Engineer: How does a nanobody grip a site that combines exposed strand backbone, small nonpolar patches and charged side chains? That is the problem this thioesterase family protein poses.

The target sequence is: MYSCTIRPRFNETDALGHISNTVLPSWFESARAPLFEDIIPSWTIANWPIILAHFEVDFLQQIFLGADVTITTQIQKVGNASFTVYHEAFQSNKKVAAGNAVLVFFDFKTQKTTAIPDDIRAILESNLG

The starting nanobody is: QVQLQESGGGLVQPGGSLRLSCAASGFTFSDYNMSWVRQAPGEGREWVSRITGDGYITYYADSVKGRFTIARDNVKNTLYLLMDSLKSDDTAVYYCARFKGPGGRNLEGGYWGQGTQVTVSS

This is the structural model for those sequences.
């Protein structure tokens, strides 16, 4: 399981004290960074082999300025060319949002999906939640 | 020239607290993510924590979650590690480091300080 902590900012509010729901996809994207560094430790923009094919976010409770948000990330499913990550967001020990993302290994030169390499598959499967 | 200088280490009893500092110079501090890395005697280096250049996101190793807090002051060009509930397993030299990643598998190619010793023993 991976985690990160986000300090909400005033410019992320829709109104005083309430964080806009629109930040959650970006927060979940940032929360995936440690996972990507485990599976692609030498990545560059030129050799990035993964696309985001789908994501969903459930907004469960209001998120407020003034307290940090912790996001957990775990692997929900591992397919042949894709894997699904699951995220939970917590503020003040309450689950405020949840979501998932489907990530696909992709060769940008051939424009085709590729199977998950065996060493990467092992890392993903060791992190199944 | 990039320089990182750690301070604030020392001897502390289990359950105790320390605050480490790292003075940065020779680069635009706020443009870079910063990390703490530690090395226990006879062990390899272990990434501990990372903070983004603007302080927006922090990352922690599982071994320190809930006990350590990374912070930065971009006006004073200083990185901090607040360590609470210290255990004997936290005994190590602690390094301030500038890397691109959160410190998983790629601890090379970064800029390092000289380190500060933290010793946790009763």
């Amino acid at each position: 399981m991976y985690s990160c902590t986000i300090r909400p900012r005033f410019n992320e509010t829709d109104a005083l004290g309430h964080i806009s729901n629109t930040v959650l996809p970006s927060w979940f994207e940032s929360a995936r960074a440690p996972l990507f560094e485990d599976i692609i430790p030498s990545w560059t923009i030129a050799n990035w082999p993964i696309i985001l094919a789908h994501f969903e976010v459930d907004f469960l409770q209001q998120i407020f300025l003034g307290a940090d948000v912790t996001i957990t990330t775990q692997i929900q499913k591992v397919g042949n060319a894709s894997f699904t990550v699951y995220h939970e967001a917590f503020q003040s020990n309450k689950k405020v949002a949840a979501g998932n993302a489907v990530l696909v290994f992709f060769d940008f030169k051939t424009q085709k999906t590729t199977a998950i390499p065996d060493d990467i598959r092992a890392i993903l499967e060791s992190n199944l939640g | 020239q990039v320089q990182l200088q750690e301070s604030g280490g020392g001897l502390v009893q289990p359950g105790g607290s320390l605050r480490l500092s790292c003075a940065a110079s020779g680069f635009t501090f706020s443009d870079y993510n910063m990390s703490w890395v530690r090395q226990a005697p006879g062990e390899g280096r272990e990434w501990v924590s990372r903070i983004t250049g603007d302080g927006y996101i922090t990352y922690y190793a599982d071994s320190v979650k809930g006990r350590f807090t990374i912070a930065r002051d971009n006006v004073k060009n200083t990185l901090y590690l607040l360590m609470d509930s210290l255990k004997s397993d936290d005994t190590a030299v602690y390094y301030c480091a500038r890397f691109k990643g959160p410190g998983g598998r790629n601890l090379e190619g970064g800029y390092w300080g000289q380190g500060t010793q933290v010793t946790v023993s009763s």

Analyst: All structures and binding effects here are computed, not measured. Numbering runs sequentially along each chain. The binder starts out relying on CDR2. Its Y56 lies against target I6, R7, R9 and E12, hydrogen bonds to E12 and W27, and pairs backbones with R7. Binder R50 and D54 form salt bridges with target E37 and R9, respectively.

Engineer: What happens with I57D in CDR2 and G101K in CDR3?

Analyst: Computed binding goes down sharply. Binder I57 rests on target C4 and I6, while G101 has no stable contact. The new design cannot be placed reliably. A carboxylate probably suits that nonpolar patch poorly, though neither replacement is tested alone.

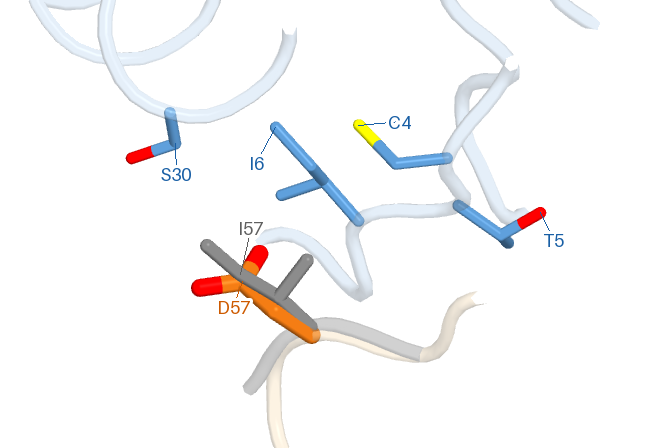
I57D near target C4, T5, I6 and S30, with the old side chain gray, the new one orange and target residues blue. Throughout, dashed lines are the polar contacts of just the one model drawn; the text goes by what most predictions agree on, which may be fewer bonds.

Engineer: How about Y59I with G101N?

Analyst: The pair is predicted to weaken binding greatly. Binder Y59 in CDR2 covers target C4, A33 and P34 and hydrogen bonds to the S30 backbone. Isoleucine has neither the ring nor the hydroxyl, a plausible cost, but no dependable pose emerges to confirm it.

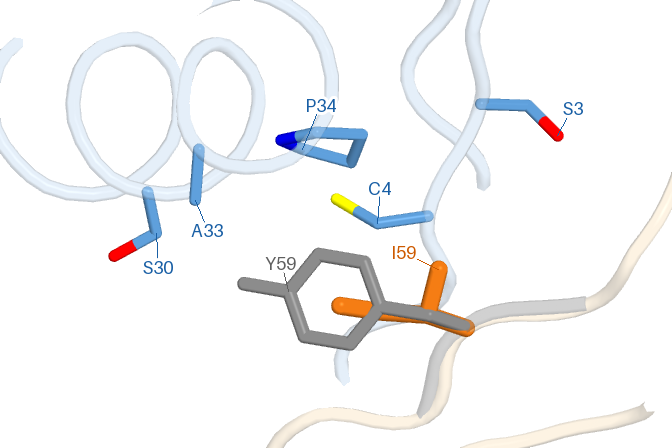
Y59I beside target C4, S30, A33 and P34.

Engineer: And Y56H, T58A and Y59I together?

Analyst: Predicted affinity is far lower, and the binding geometry is uncertain. Binder T58 bonds to target T5 through its backbone, which alanine could also do, so I suspect the loss of the tyrosines matters more.

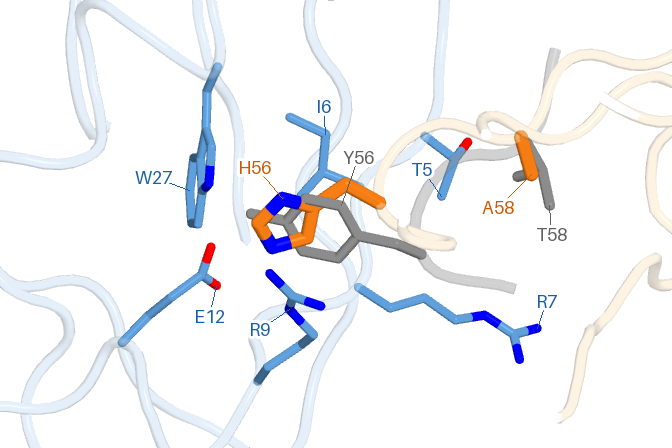
Y56H and T58A with target T5, R7, R9, E12 and W27.

Engineer: What do I57L and P102A do?

Analyst: They lower computed binding steeply, leaving no trustworthy pose. Leucine branches differently from isoleucine and may fit target C4 and I6 less well. Binder P102 only grazes target E37, but replacing it could also loosen CDR3.

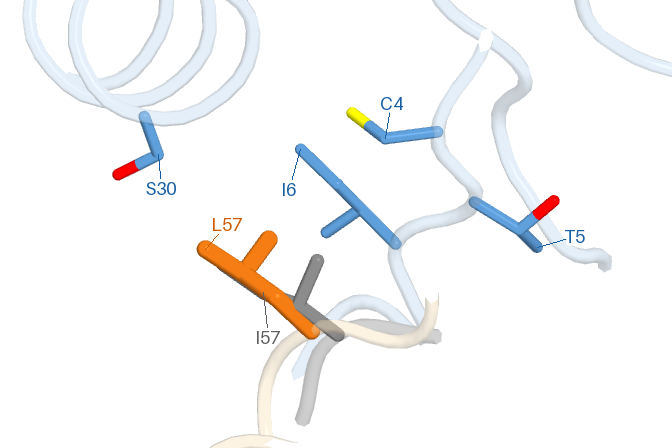
I57L next to target C4, T5, I6 and S30.

Engineer: Suppose the design combines Y56F, I57L and G103L.

Analyst: Binding is predicted to weaken severely. Phenylalanine lacks the hydroxyl that binder Y56 can offer target E12 and W27, and G103L adds bulk where CDR3 brushes target E37. With I57L also present and the new contacts unresolved, the cause stays open.

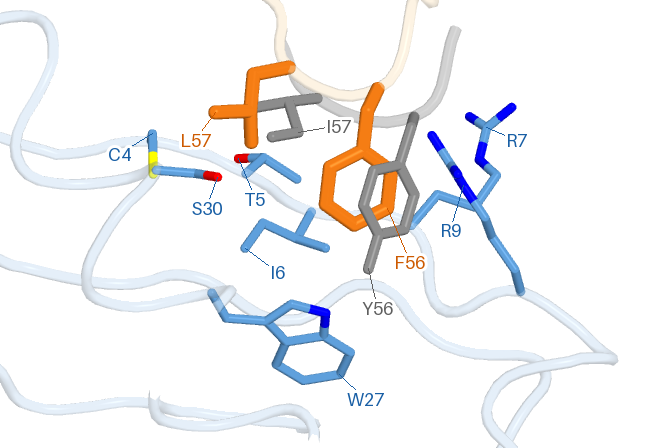
Y56F and I57L among target C4, I6, R7, R9 and W27.

Engineer: What about Y32H in CDR1 and T52I in CDR2?

Analyst: Predicted affinity is lower. Neither original residue touches the target consistently, and the design has no reliable placement, so contacts do not explain this. The starting nanobody remains the running best.

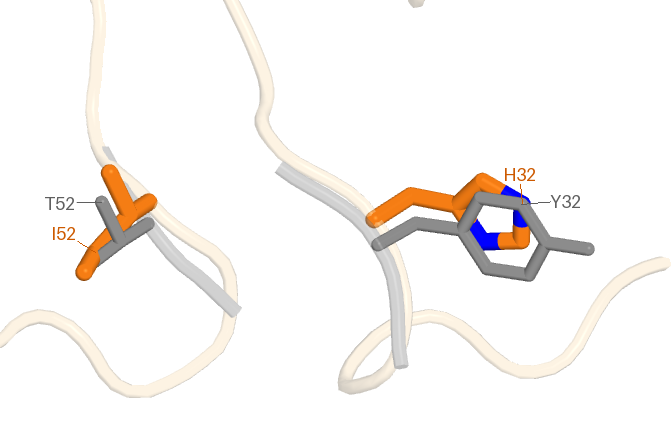
Y32H and T52I, with no target residue near enough to draw.

Engineer: How does G55Q with P102F fare?

Analyst: Computed binding goes up, making this the running best. Where proline only skims target E37, binder F102 lies against A33, E37 and W43. Binder Q55 gains a glancing contact with target R7, and framework K65 settles against target S3. The broad aromatic surface looks like the main contribution, though the replacements arrive together.

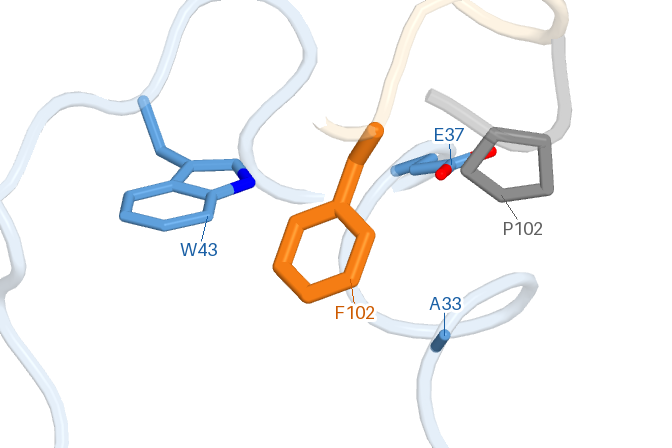
P102F with target A33, E37 and W43.

Engineer: From there, what do D54W and Y56W give?

Analyst: They are predicted to weaken binding. Binder 54 trades its salt bridge with target R9 for a backbone hydrogen bond. W56 holds on to target R7 but loses the tyrosine's other contacts. Binder Q55 now reaches target R9 and E12, apparently without making up the difference.

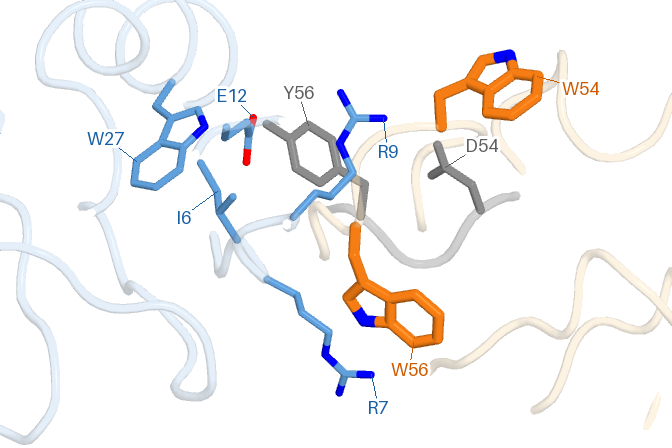
Y56W and D54W around target I6, R7, R9, E12 and W27.

Engineer: And D31S with T58S?

Analyst: Predicted affinity is higher, and both carry forward. Binder 31 in CDR1 has no steady contact either way, and S58 keeps the backbone bond to target T5. Elsewhere, binder Y60 pairs backbones with target S3, F102 shifts from target W43 to P34, and R105 meets target P41. The salt bridges from binder R50 to E37 and R105 to D38 disappear. The benefit may come from this resettling of the interface.

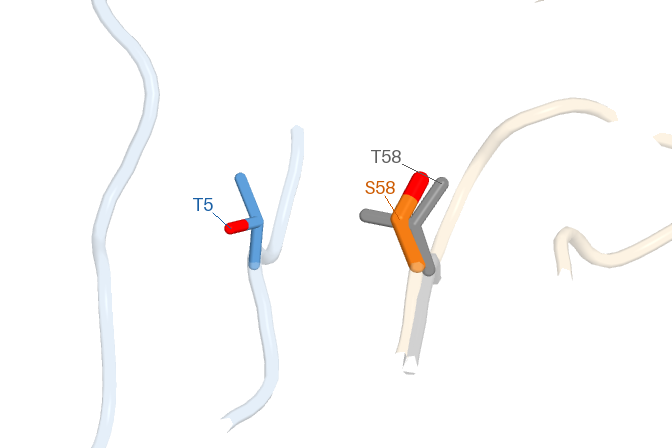
T58S beside target T5.

Engineer: What if S58T and F102P restore those original residues?

Analyst: Computed binding goes down. The backbone bond to target T5 persists, but proline gives up the ring's contacts with target P34 and E37. Binder R50 and R105 form salt bridges with E37, while R105 leaves target P41. Those charge pairs seem not to compensate for the lost packing.

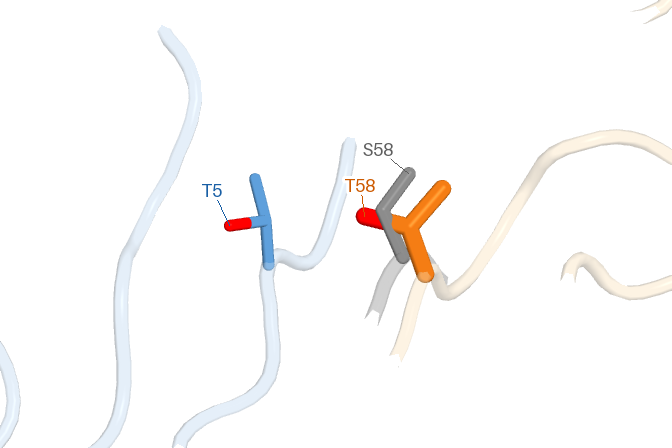
S58T beside target T5.

Engineer: How about Y56W paired with S58T?

Analyst: Predicted affinity is much lower, with no credible pose. Threonine preserves the bond to target T5 in other designs, so suspicion falls on tryptophan, which may be too bulky for the tyrosine's niche by target E12 and W27.

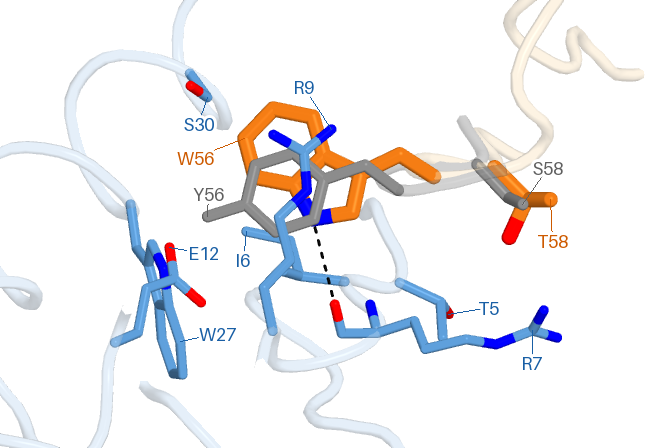
Y56W and S58T with target T5, I6, R7, R9, E12 and W27.

Engineer: What comes of Y56M and F102W?

Analyst: Computed binding drops a long way. Binder M56 retains only the backbone bond to target R7. W102 spreads over target A33, F36, E37 and W43, and binder R50 regains its salt bridge, but framework Y60 and D62 lose contacts with target S3 and M1. The larger ring apparently cannot offset the losses along the strand.

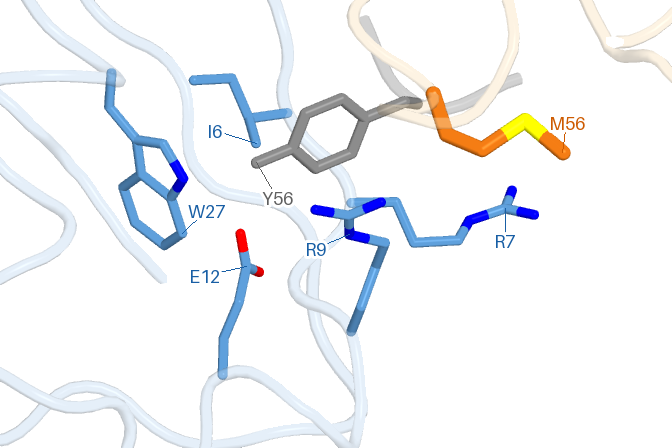
Y56M amid target I6, R7, R9, E12 and W27.

Engineer: What about S58R and G104T?

Analyst: This pair is predicted to strengthen binding and joins the running best. Binder R58 keeps the backbone bond, leans on target T5 and forms a salt bridge with target D68. Whereas G104 hardly reaches target D38, T104 hydrogen bonds to both E37 and D38. Binder residues 102 through 105 also gain backbone hydrogen bonds to E37, suggesting that threonine helps organize CDR3 around this acidic spot.

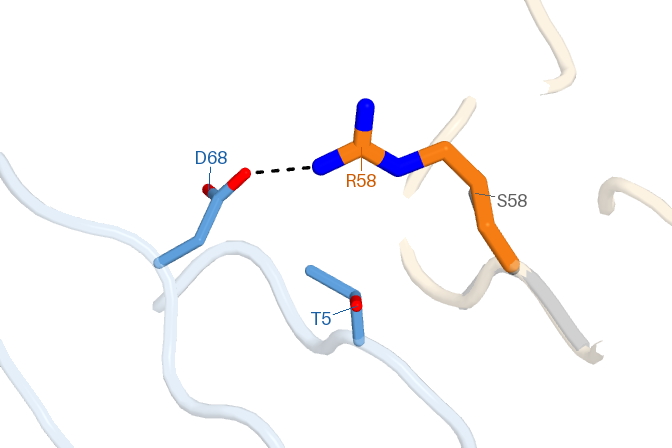
S58R with target T5 and D68.

Engineer: And Y56N with G103R?

Analyst: Predicted affinity falls heavily. Binder N56 keeps the backbone bond to target R7 and touches R9, but misses I6, E12 and W27. R103 gains a salt bridge with target D38, while it and T104 lose backbone bonds to E37. Binder Y60 also loses its bond to target S3. Either replacement could contribute.

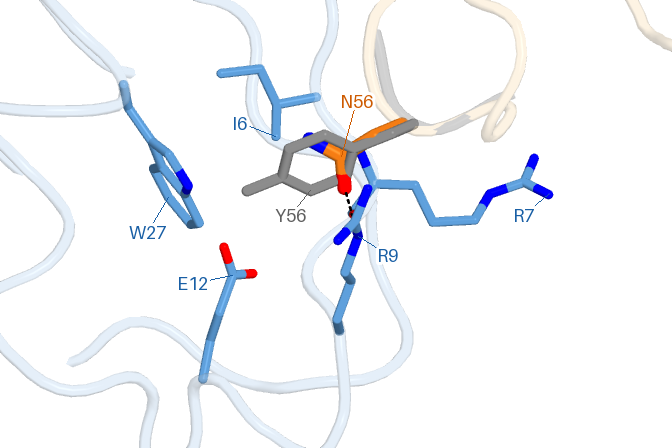
Y56N near target I6, R7, R9, E12 and W27.

Engineer: How do F102P, T104S and G110R turn out?

Analyst: Together they are predicted to weaken binding substantially. Binder P102 and S104 have no lasting contacts, so their predecessors' hold on target A33, P34, E37 and D38 is gone, as are R105's bonds there. Position 110 makes no steady contact before or after. Binder R50 bridges to E37 again and W47 meets target P34, seemingly a poor exchange for the CDR3 contacts.

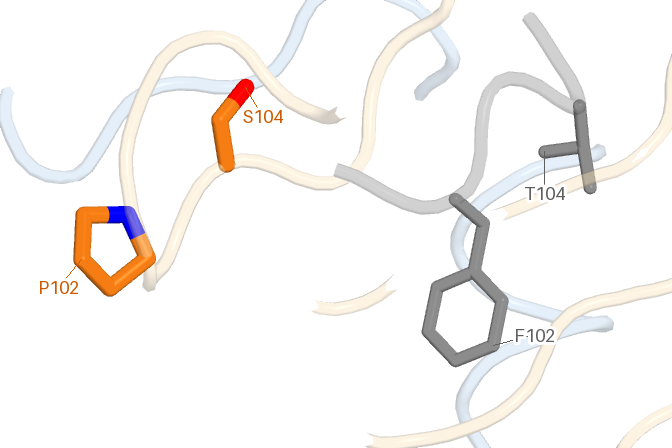
T104S and F102P, with no target residue close enough to show.

Engineer: What is the effect of G53S, R58S and F99L?

Analyst: Computed binding goes up, and all are kept. Binder 53 in CDR2 and 99 in CDR3 have no stable target contact in either form. S58 keeps its backbone bond to target T5 while giving up arginine's packing and the bridge to target D68. Contacts do not explain the gain, but that bridge appears dispensable.

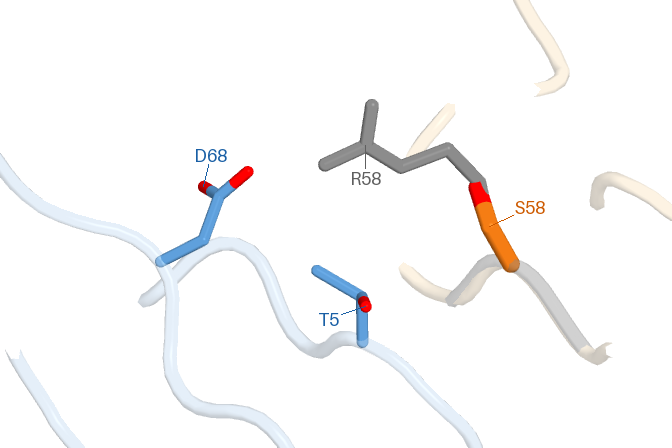
R58S with target T5 and D68.

Engineer: Which design is best overall?

Analyst: That last one, with predicted affinity far higher than at the start. It carries D31S, G53S, G55Q, T58S, F99L, P102F and G104T.

Its sequence is: QVQLQESGGGLVQPGGSLRLSCAASGFTFSSYNMSWVRQAPGEGREWVSRITSDQYISYYADSVKGRFTIARDNVKNTLYLLMDSLKSDDTAVYYCARLKGFGTRNLEGGYWGQGTQVTVSS

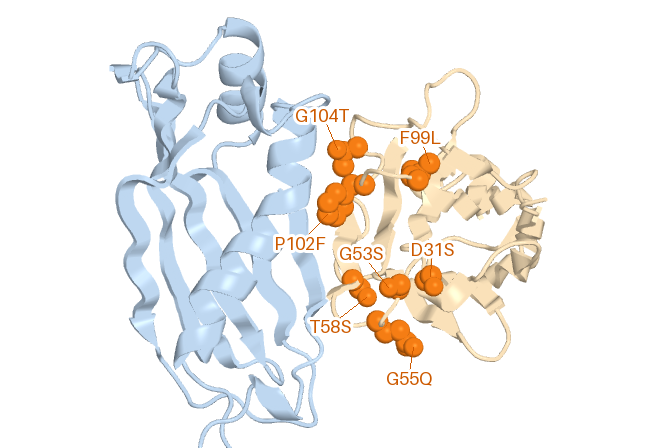
The whole final complex, with the target pale blue, the binder pale orange and side chains that differ from the start as orange spheres.

Engineer: So what does this target want from a binder?

Analyst: The predictions favor backbone pairing along the target's first strand and its flanks, with binder Y56, S58, Y60 and D62 meeting target R7, T5, S3 and M1. They favor tyrosines at binder 56 and 59, offering both ring and hydroxyl, isoleucine at 57 against target C4 and I6, and aspartate at 54 opposite target R9. A small serine suffices at 58.

On the target's helix, they favor binder F102 over A33, P34 and E37, with T104 and the surrounding CDR3 backbone hydrogen bonding to E37 and D38. Since replacements always come in groups, these preferences are inferences. Even so, the predictions argue against replacing binder Y56, I57 or Y59, returning to proline at 102, or trading close packing and backbone hydrogen bonds for extra salt bridges.